Student: The target is IscA, an iron-binding Fe-S cluster assembly protein from Nocardioides: MLALTDNATEIVNKLTEEVPGISALRIATEPDGESLSVSPAEAAAPDDVVLEQDGATIYVDQPASEFLSDKILDGGVDEEGNIQFALGQQA

The starting binder is a nanobody, numbered sequentially along its chain: QVQLQESGGGLVQPGGSLRLSCAASGRIGRIHNMSWFRQAPGKEREFVAVAFVENGKLFYADSVQGRFTVSRDDAKNTVYLQMNSLKPEDTAVYYCAILASAEGVILARYWGQGTQVTVSA

This is the structural model for those sequences.
Amino acid sequence: MLALTDNATEIVNKLTEEVPGISALRIATEPDGESLSVSPAEAAAPDDVVLEQDGATIYVDQPASEFLSDKILDGGVDEEGNIQFALGQQA
Amino acid sequence: QVQLQESGGGLVQPGGSLRLSCAASGRIGRIHNMSWFRQAPGKEREFVAVAFVENGKLFYADSVQGRFTVSRDDAKNTVYLQMNSLKPEDTAVYYCAILASAEGVILARYWGQGTQVTVSA
């Protein structure tokens, strides 16, 4: 199951608190079946897996949930104050 | 790699109007929303307005509801903020932000440099 770092959790909570119309991030499989997309979401789609950690909510479509089973979502802030998310491997 | 440039700030009398623009340039992935924040001296940066690309929804902070209008020009990757009935309390540096997919990361939020709006008699 996808895991979130504390950093990722904090940043997701900040985005959802700061900006109306964002309740979660959603990770989905692109139509080509080869890549993932991440976007802000107000609600889960039918059949999404719902992940909750310390107030942060992530929706994951079914194909992506299997791929992400050994992944960790991390977040960070760069030197210019911009927010970024990246995937890594769970230990 | 992604740059945001705000314009349209300035000095205006109470009750006046200004129109801010923010153009995004560079290697931009899918844009999910475009938003405006502001920061007054000695205060934290606060949300003003957001326009969502996919569903077209618009949201506003309570303090500007009914006075400000956010809009977008998709062809130009540009977001606008029409500010009417300006009050001294609207004095701040206004920042544009976009939430977008980017190379090397799966999602990012980028900030502009800011444009000063001053509302003074």

Where do they meet?

Tutor: The target offers a helix carrying L15 and E18, the loop from V19 to I22, a stretch from V38 to E42, and another from G81 to A86. The nanobody faces these with its CDR loops and some framework residues. All structures and binding effects here come from computation, not experiment. Each step is compared with the parent sequence, the best design up to that point.

Student: The first edit is F59Q in CDR2. F59 rests against the target's P20 and G21.

Tutor: Predicted binding is weaker. Q59 reaches only P20, and the binder's F52 loses its own contact with P20. A flat ring probably covers this exposed turn better than a flexible, polar amide.

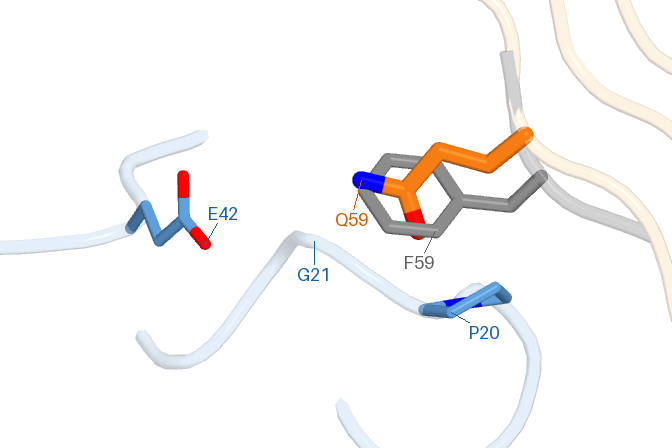
F59Q beside target P20, G21 and E42, with the old side chain gray, the new one orange and the target blue. These views use one predicted model apiece and draw its polar contacts as dashes; some don't hold up in repeat predictions, and the text doesn't count them.

Student: What about N55S with R109P? N55 in CDR2 grazes target E42. R109 in CDR3 forms a salt bridge with E18 and lies against I83, sharing a backbone hydrogen bond with it.

Tutor: The pair is predicted to destabilize the complex. S55 hydrogen bonds to E42, but the binder's K57 loses its salt bridge there, and P109 touches only G81. Proline has no backbone NH to donate, so broken pairing with I83 is a plausible cause, though neither edit is isolated.

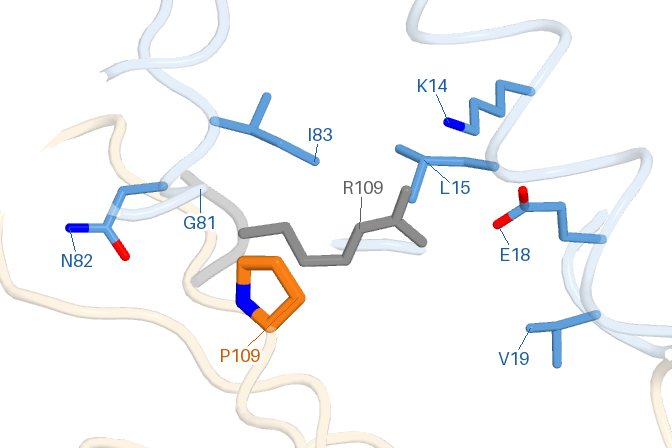
R109P with target E18, G81 and I83.

Student: Next come L99F and I106P in CDR3. L99 touches target P40. I106 touches V38, F85 and L87, and makes a backbone hydrogen bond with F85.

Tutor: Together they are predicted to be beneficial, and both enter the parent sequence. F99 spans L15, I22 and P40. P106 meets V38 and A86 but gives up the backbone bond, while the binder's L107 trades L25 for S39 and P40. Fuller coverage of a hydrophobic patch may outweigh the lost bond.

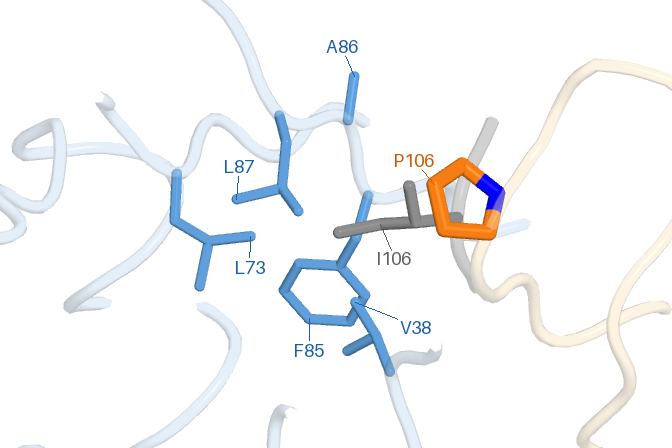
I106P with target V38, F85, A86 and L87.

Student: How do R30M and F52Y fare? R30 in CDR1 has a salt bridge with target E30, and F52 in CDR2 sits on G21 and I22.

Tutor: Predicted binding is much weaker. M30 finds no lasting partner. Y52 keeps the ring's contacts and adds a hydrogen bond to the P20 backbone, but the binder's F37 comes away from E18. Either the lost charge pair or a poorly accommodated hydroxyl could be responsible.

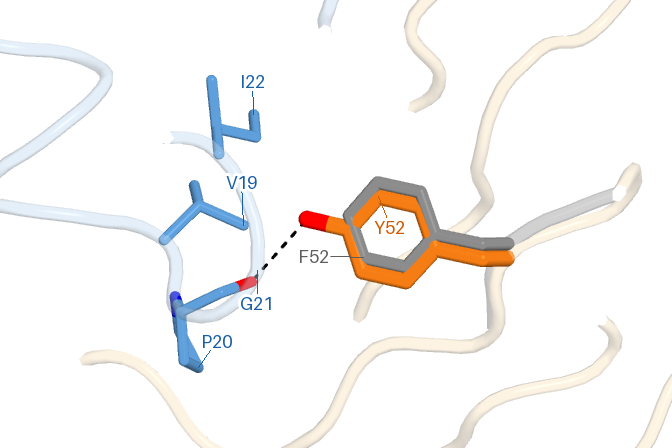
F52Y with target P20, G21 and I22.

Student: And N33S with P106A? N33 in CDR1 brushes target I22 and P40, while P106 contacts V38 and A86.

Tutor: They are predicted to be neutral, so the parent sequence stays. S33 has no stable contact. A106 keeps V38 and restores the backbone bond to F85, which suggests that proline is not essential here.

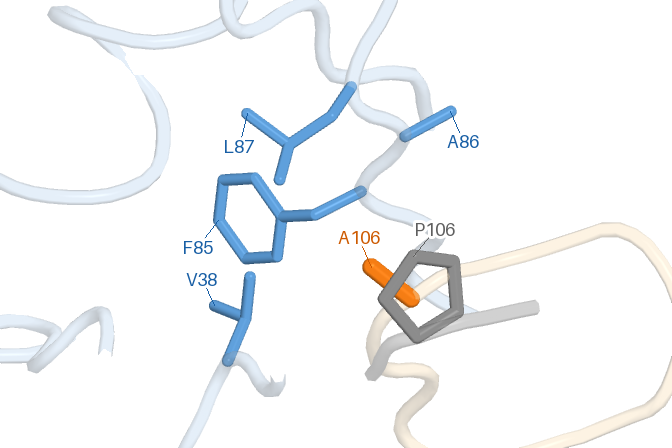
P106A with target V38, F85 and A86.

Student: Suppose we take F99L and P106R. F99 covers target L15, I22 and P40, and P106 still lies by V38 and A86.

Tutor: That design is inferior by the score. L99 retains only P40, R106 hardly reaches V38 and F85, and the binder's L107 slips off P40. Leucine probably underfills its patch, and a long, charged arginine may suit its nonpolar neighbors poorly.

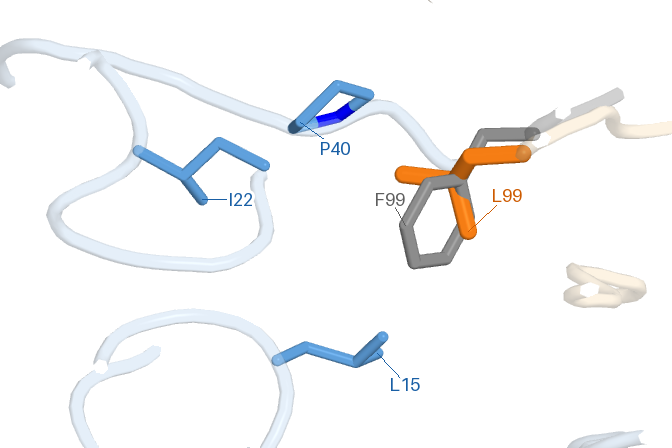
F99L with target L15, I22 and P40.

Student: What of L107K and Y110L in CDR3? L107 nestles among target V38, S39, P40 and F85, with a backbone bond to F85. Y110 touches N82.

Tutor: They are predicted to destabilize the complex severely. L110 still touches N82, but K107 loses the leucine's contacts and backbone bond, merely skimming I83 and Q84. The likelier culprit is lysine, since its charge is costly to bury in a hydrophobic site.

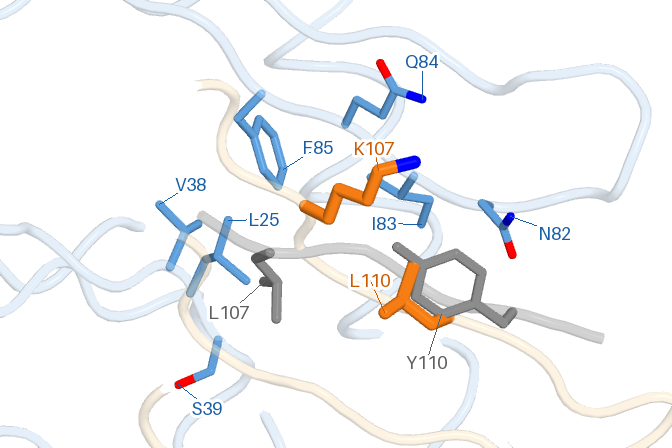
L107K and Y110L with target V38, N82, Q84 and F85.

Student: Then there are K57H and V105Y. K57 in CDR2 forms a salt bridge with target E42, and V105 in CDR3 only grazes Q84 and F85.

Tutor: Predicted binding is stronger, and both are carried forward. Y105 lies against Q84. H57 hydrogen bonds to E42, which also gains a hydrogen bond from the binder's N55 and a contact from F59. The broader ring at 105 and the polar network around E42 may each contribute.

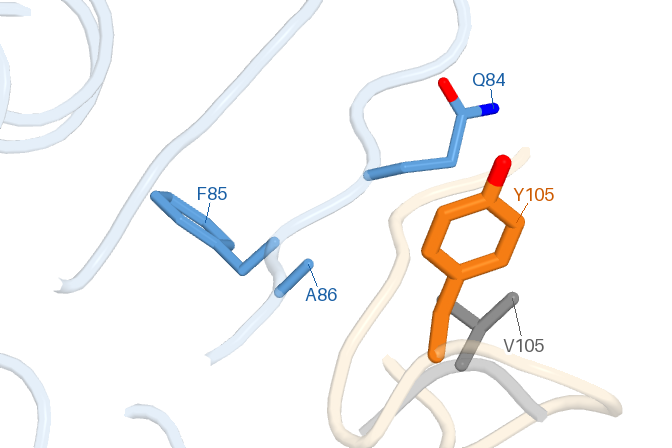
V105Y with target Q84, F85 and A86.

Student: What does N33G do alone? N33 still has only marginal contact with target I22 and P40.

Tutor: It is predicted to be helpful and joins the parent sequence. G33 makes no lasting contact, and the binder's F59 leaves E42, so the contacts don't explain the gain. Glycine may allow a backbone shape that is harder for asparagine or serine.

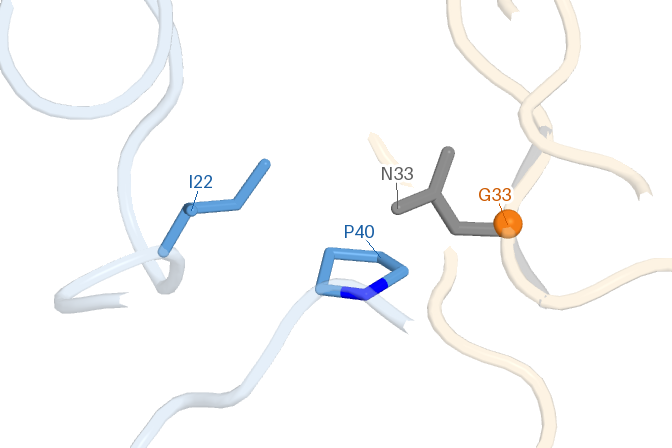
N33G with target I22 and P40.

Student: How about R109M? R109 bridges to target E18 and holds I83 by both backbone and side chain, but it also sits near the like charge of K14.

Tutor: The edit is predicted to be harmless, with no gain, and is not kept. M109 preserves both interactions with I83 and drops the salt bridge. Relief from K14 may offset that loss. Pairing with I83 appears to matter more than the charge.

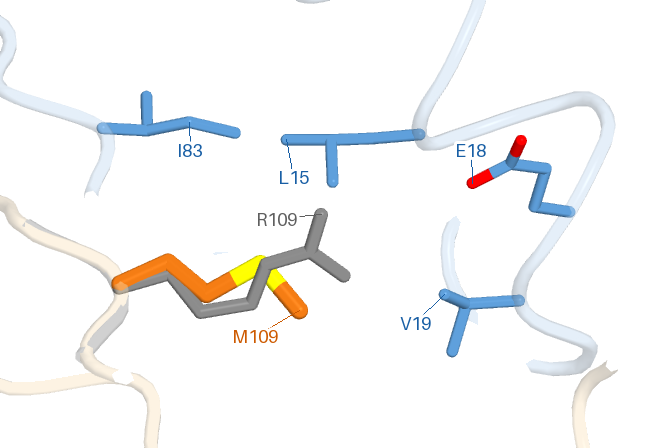
R109M with target L15, E18 and I83.

Student: And A108E? This CDR3 alanine rests against target Q84.

Tutor: It is predicted to be strongly deleterious. E108 still touches Q84, so the contacts alone don't account for it. Glutamate may be too large here, costly to strip of water, or repelled by this acidic target.

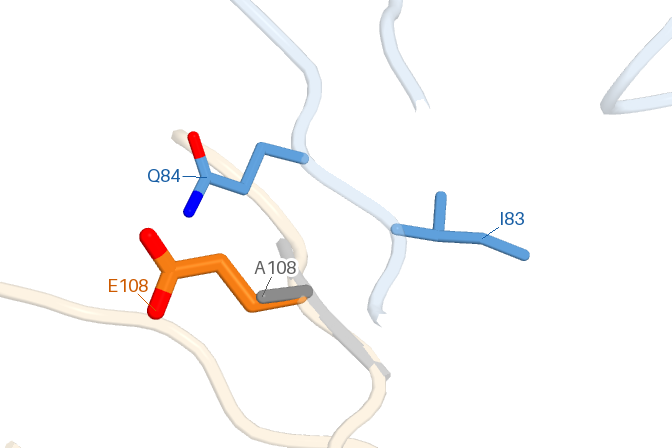
A108E with target I83 and Q84.

Student: What happens with H32F in CDR1, where H32 lies over target S39 and P40?

Tutor: Predicted binding is about the same, and H32 stays. F32 covers the same residues, although the binder's R30 loses its salt bridge with target E30. Either ring seems adequate.

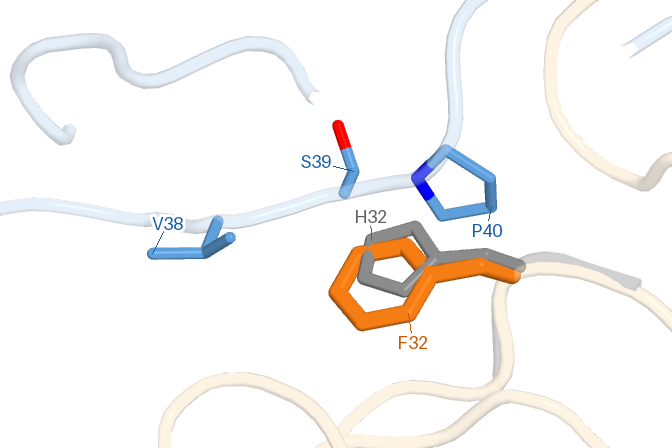
H32F with target V38, S39 and P40.

Student: Consider Y105R with R109K. Y105 contacts target Q84, and R109 engages E18 and I83.

Tutor: This design is far inferior by the score. The prediction cannot place the binder reliably, so there are no new contacts to interpret. Losing the ring at 105 could matter, but the two edits cannot be separated.

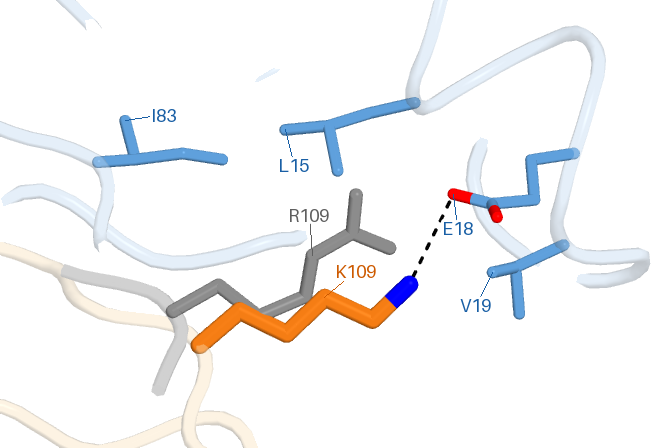
R109K with target L15, E18 and I83.

Student: What if R109K comes with L107G instead? R109 has those same partners, and L107 now touches target L25 as well as V38, S39, P40 and F85.

Tutor: The combination is predicted to be very harmful. K109 keeps the E18 salt bridge and its hold on I83. G107 keeps the backbone bond to F85 but loses all side-chain packing, probably leaving a cavity. That points to position 107, although lysine at 109 is never seen alone and may share the blame.

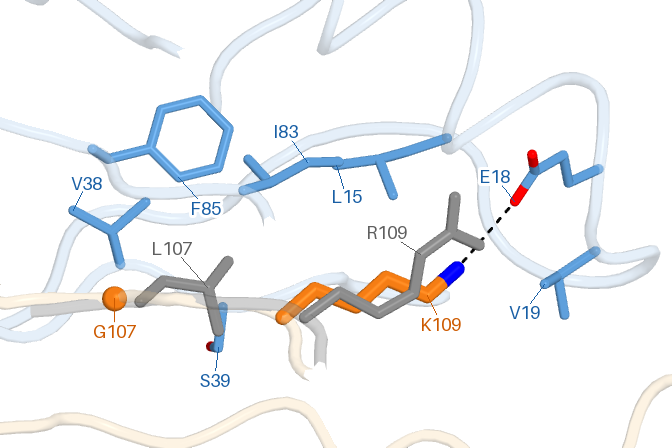
L107G and R109K with target E18, V38, I83 and F85.

Student: How do N55Q and F99Y compare? N55 hydrogen bonds to target E42, and F99 covers L15, I22 and P40.

Tutor: They are predicted to be neutral and are not adopted. Q55 only brushes E42, and Y99 sits loosely against L15, V19, I22 and P40. The binder's H57 and F59 gain contact with E42, which may compensate.

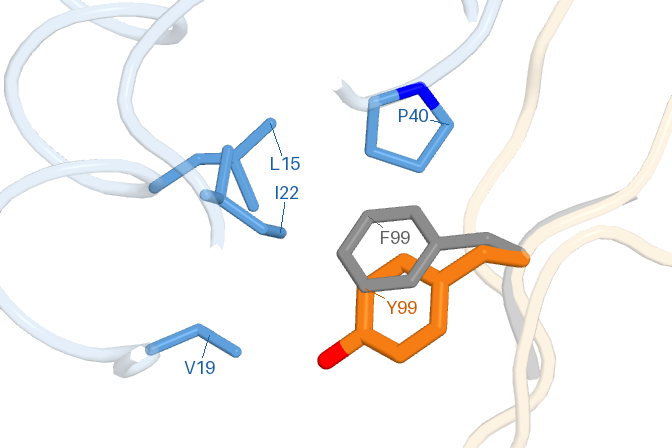
F99Y with target L15, V19, I22 and P40.

Student: And F52V with R109H? F52 rests on target G21 and I22, while R109 engages E18 and I83.

Tutor: Predicted binding is weaker, so the parent sequence stands. V52 scarcely reaches G21. H109 holds I83 but lacks the salt bridge. Since methionine sheds that bridge without penalty, the missing ring at 52 is the likelier cause, though histidine may contribute.

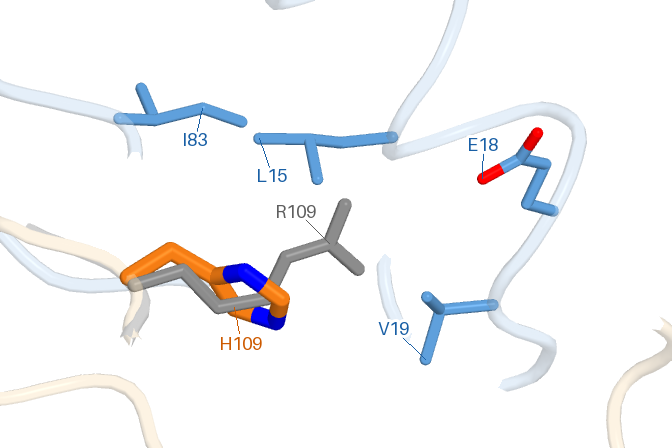
R109H with target L15, E18 and I83.

Student: Which design is best overall?

Tutor: The one carrying N33G, K57H, L99F, V105Y and I106P. It is far superior to the start by the score, and its interface is modelled with confidence: QVQLQESGGGLVQPGGSLRLSCAASGRIGRIHGMSWFRQAPGKEREFVAVAFVENGHLFYADSVQGRFTVSRDDAKNTVYLQMNSLKPEDTAVYYCAIFASAEGYPLARYWGQGTQVTVSA

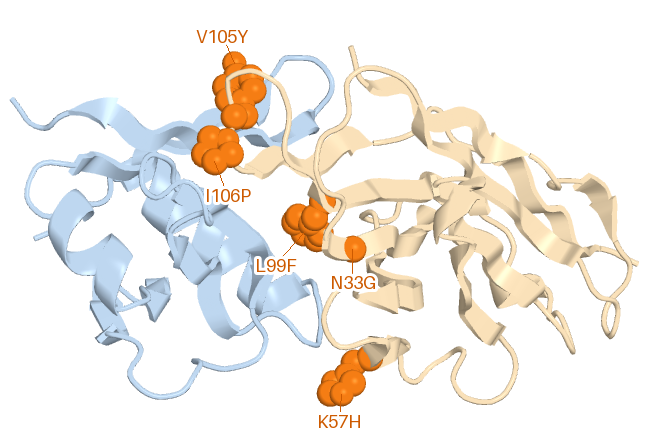
The final complex, with the target pale blue, the binder pale orange and side chains that differ from the start as orange spheres.

Student: So what does this target want from a binder?

Tutor: The predictions favor hydrophobic packing alongside backbone pairing. Binder position 107 suits leucine, set among target L25, V38, P40 and F85, and 99 suits an aromatic ring over L15, I22 and P40. The backbones at 107 and 109 should pair with target F85 and I83, with arginine or methionine at 109. Phenylalanines at 52 and 59 cover the P20 to I22 turn.

Around that core, they favor glycine at 33, alanine at 108, proline or alanine at 106, and either histidine or phenylalanine at 32. Tyrosine at 105 against target Q84 and histidine at 57 beside E42 are favored as a pair.

The clearest things to avoid are glutamate at 108 and glutamine at 59. Paired edits also argue against lysine or glycine at 107, arginine at 105 or 106, proline or lysine at 109, valine at 52, and R30M combined with F52Y.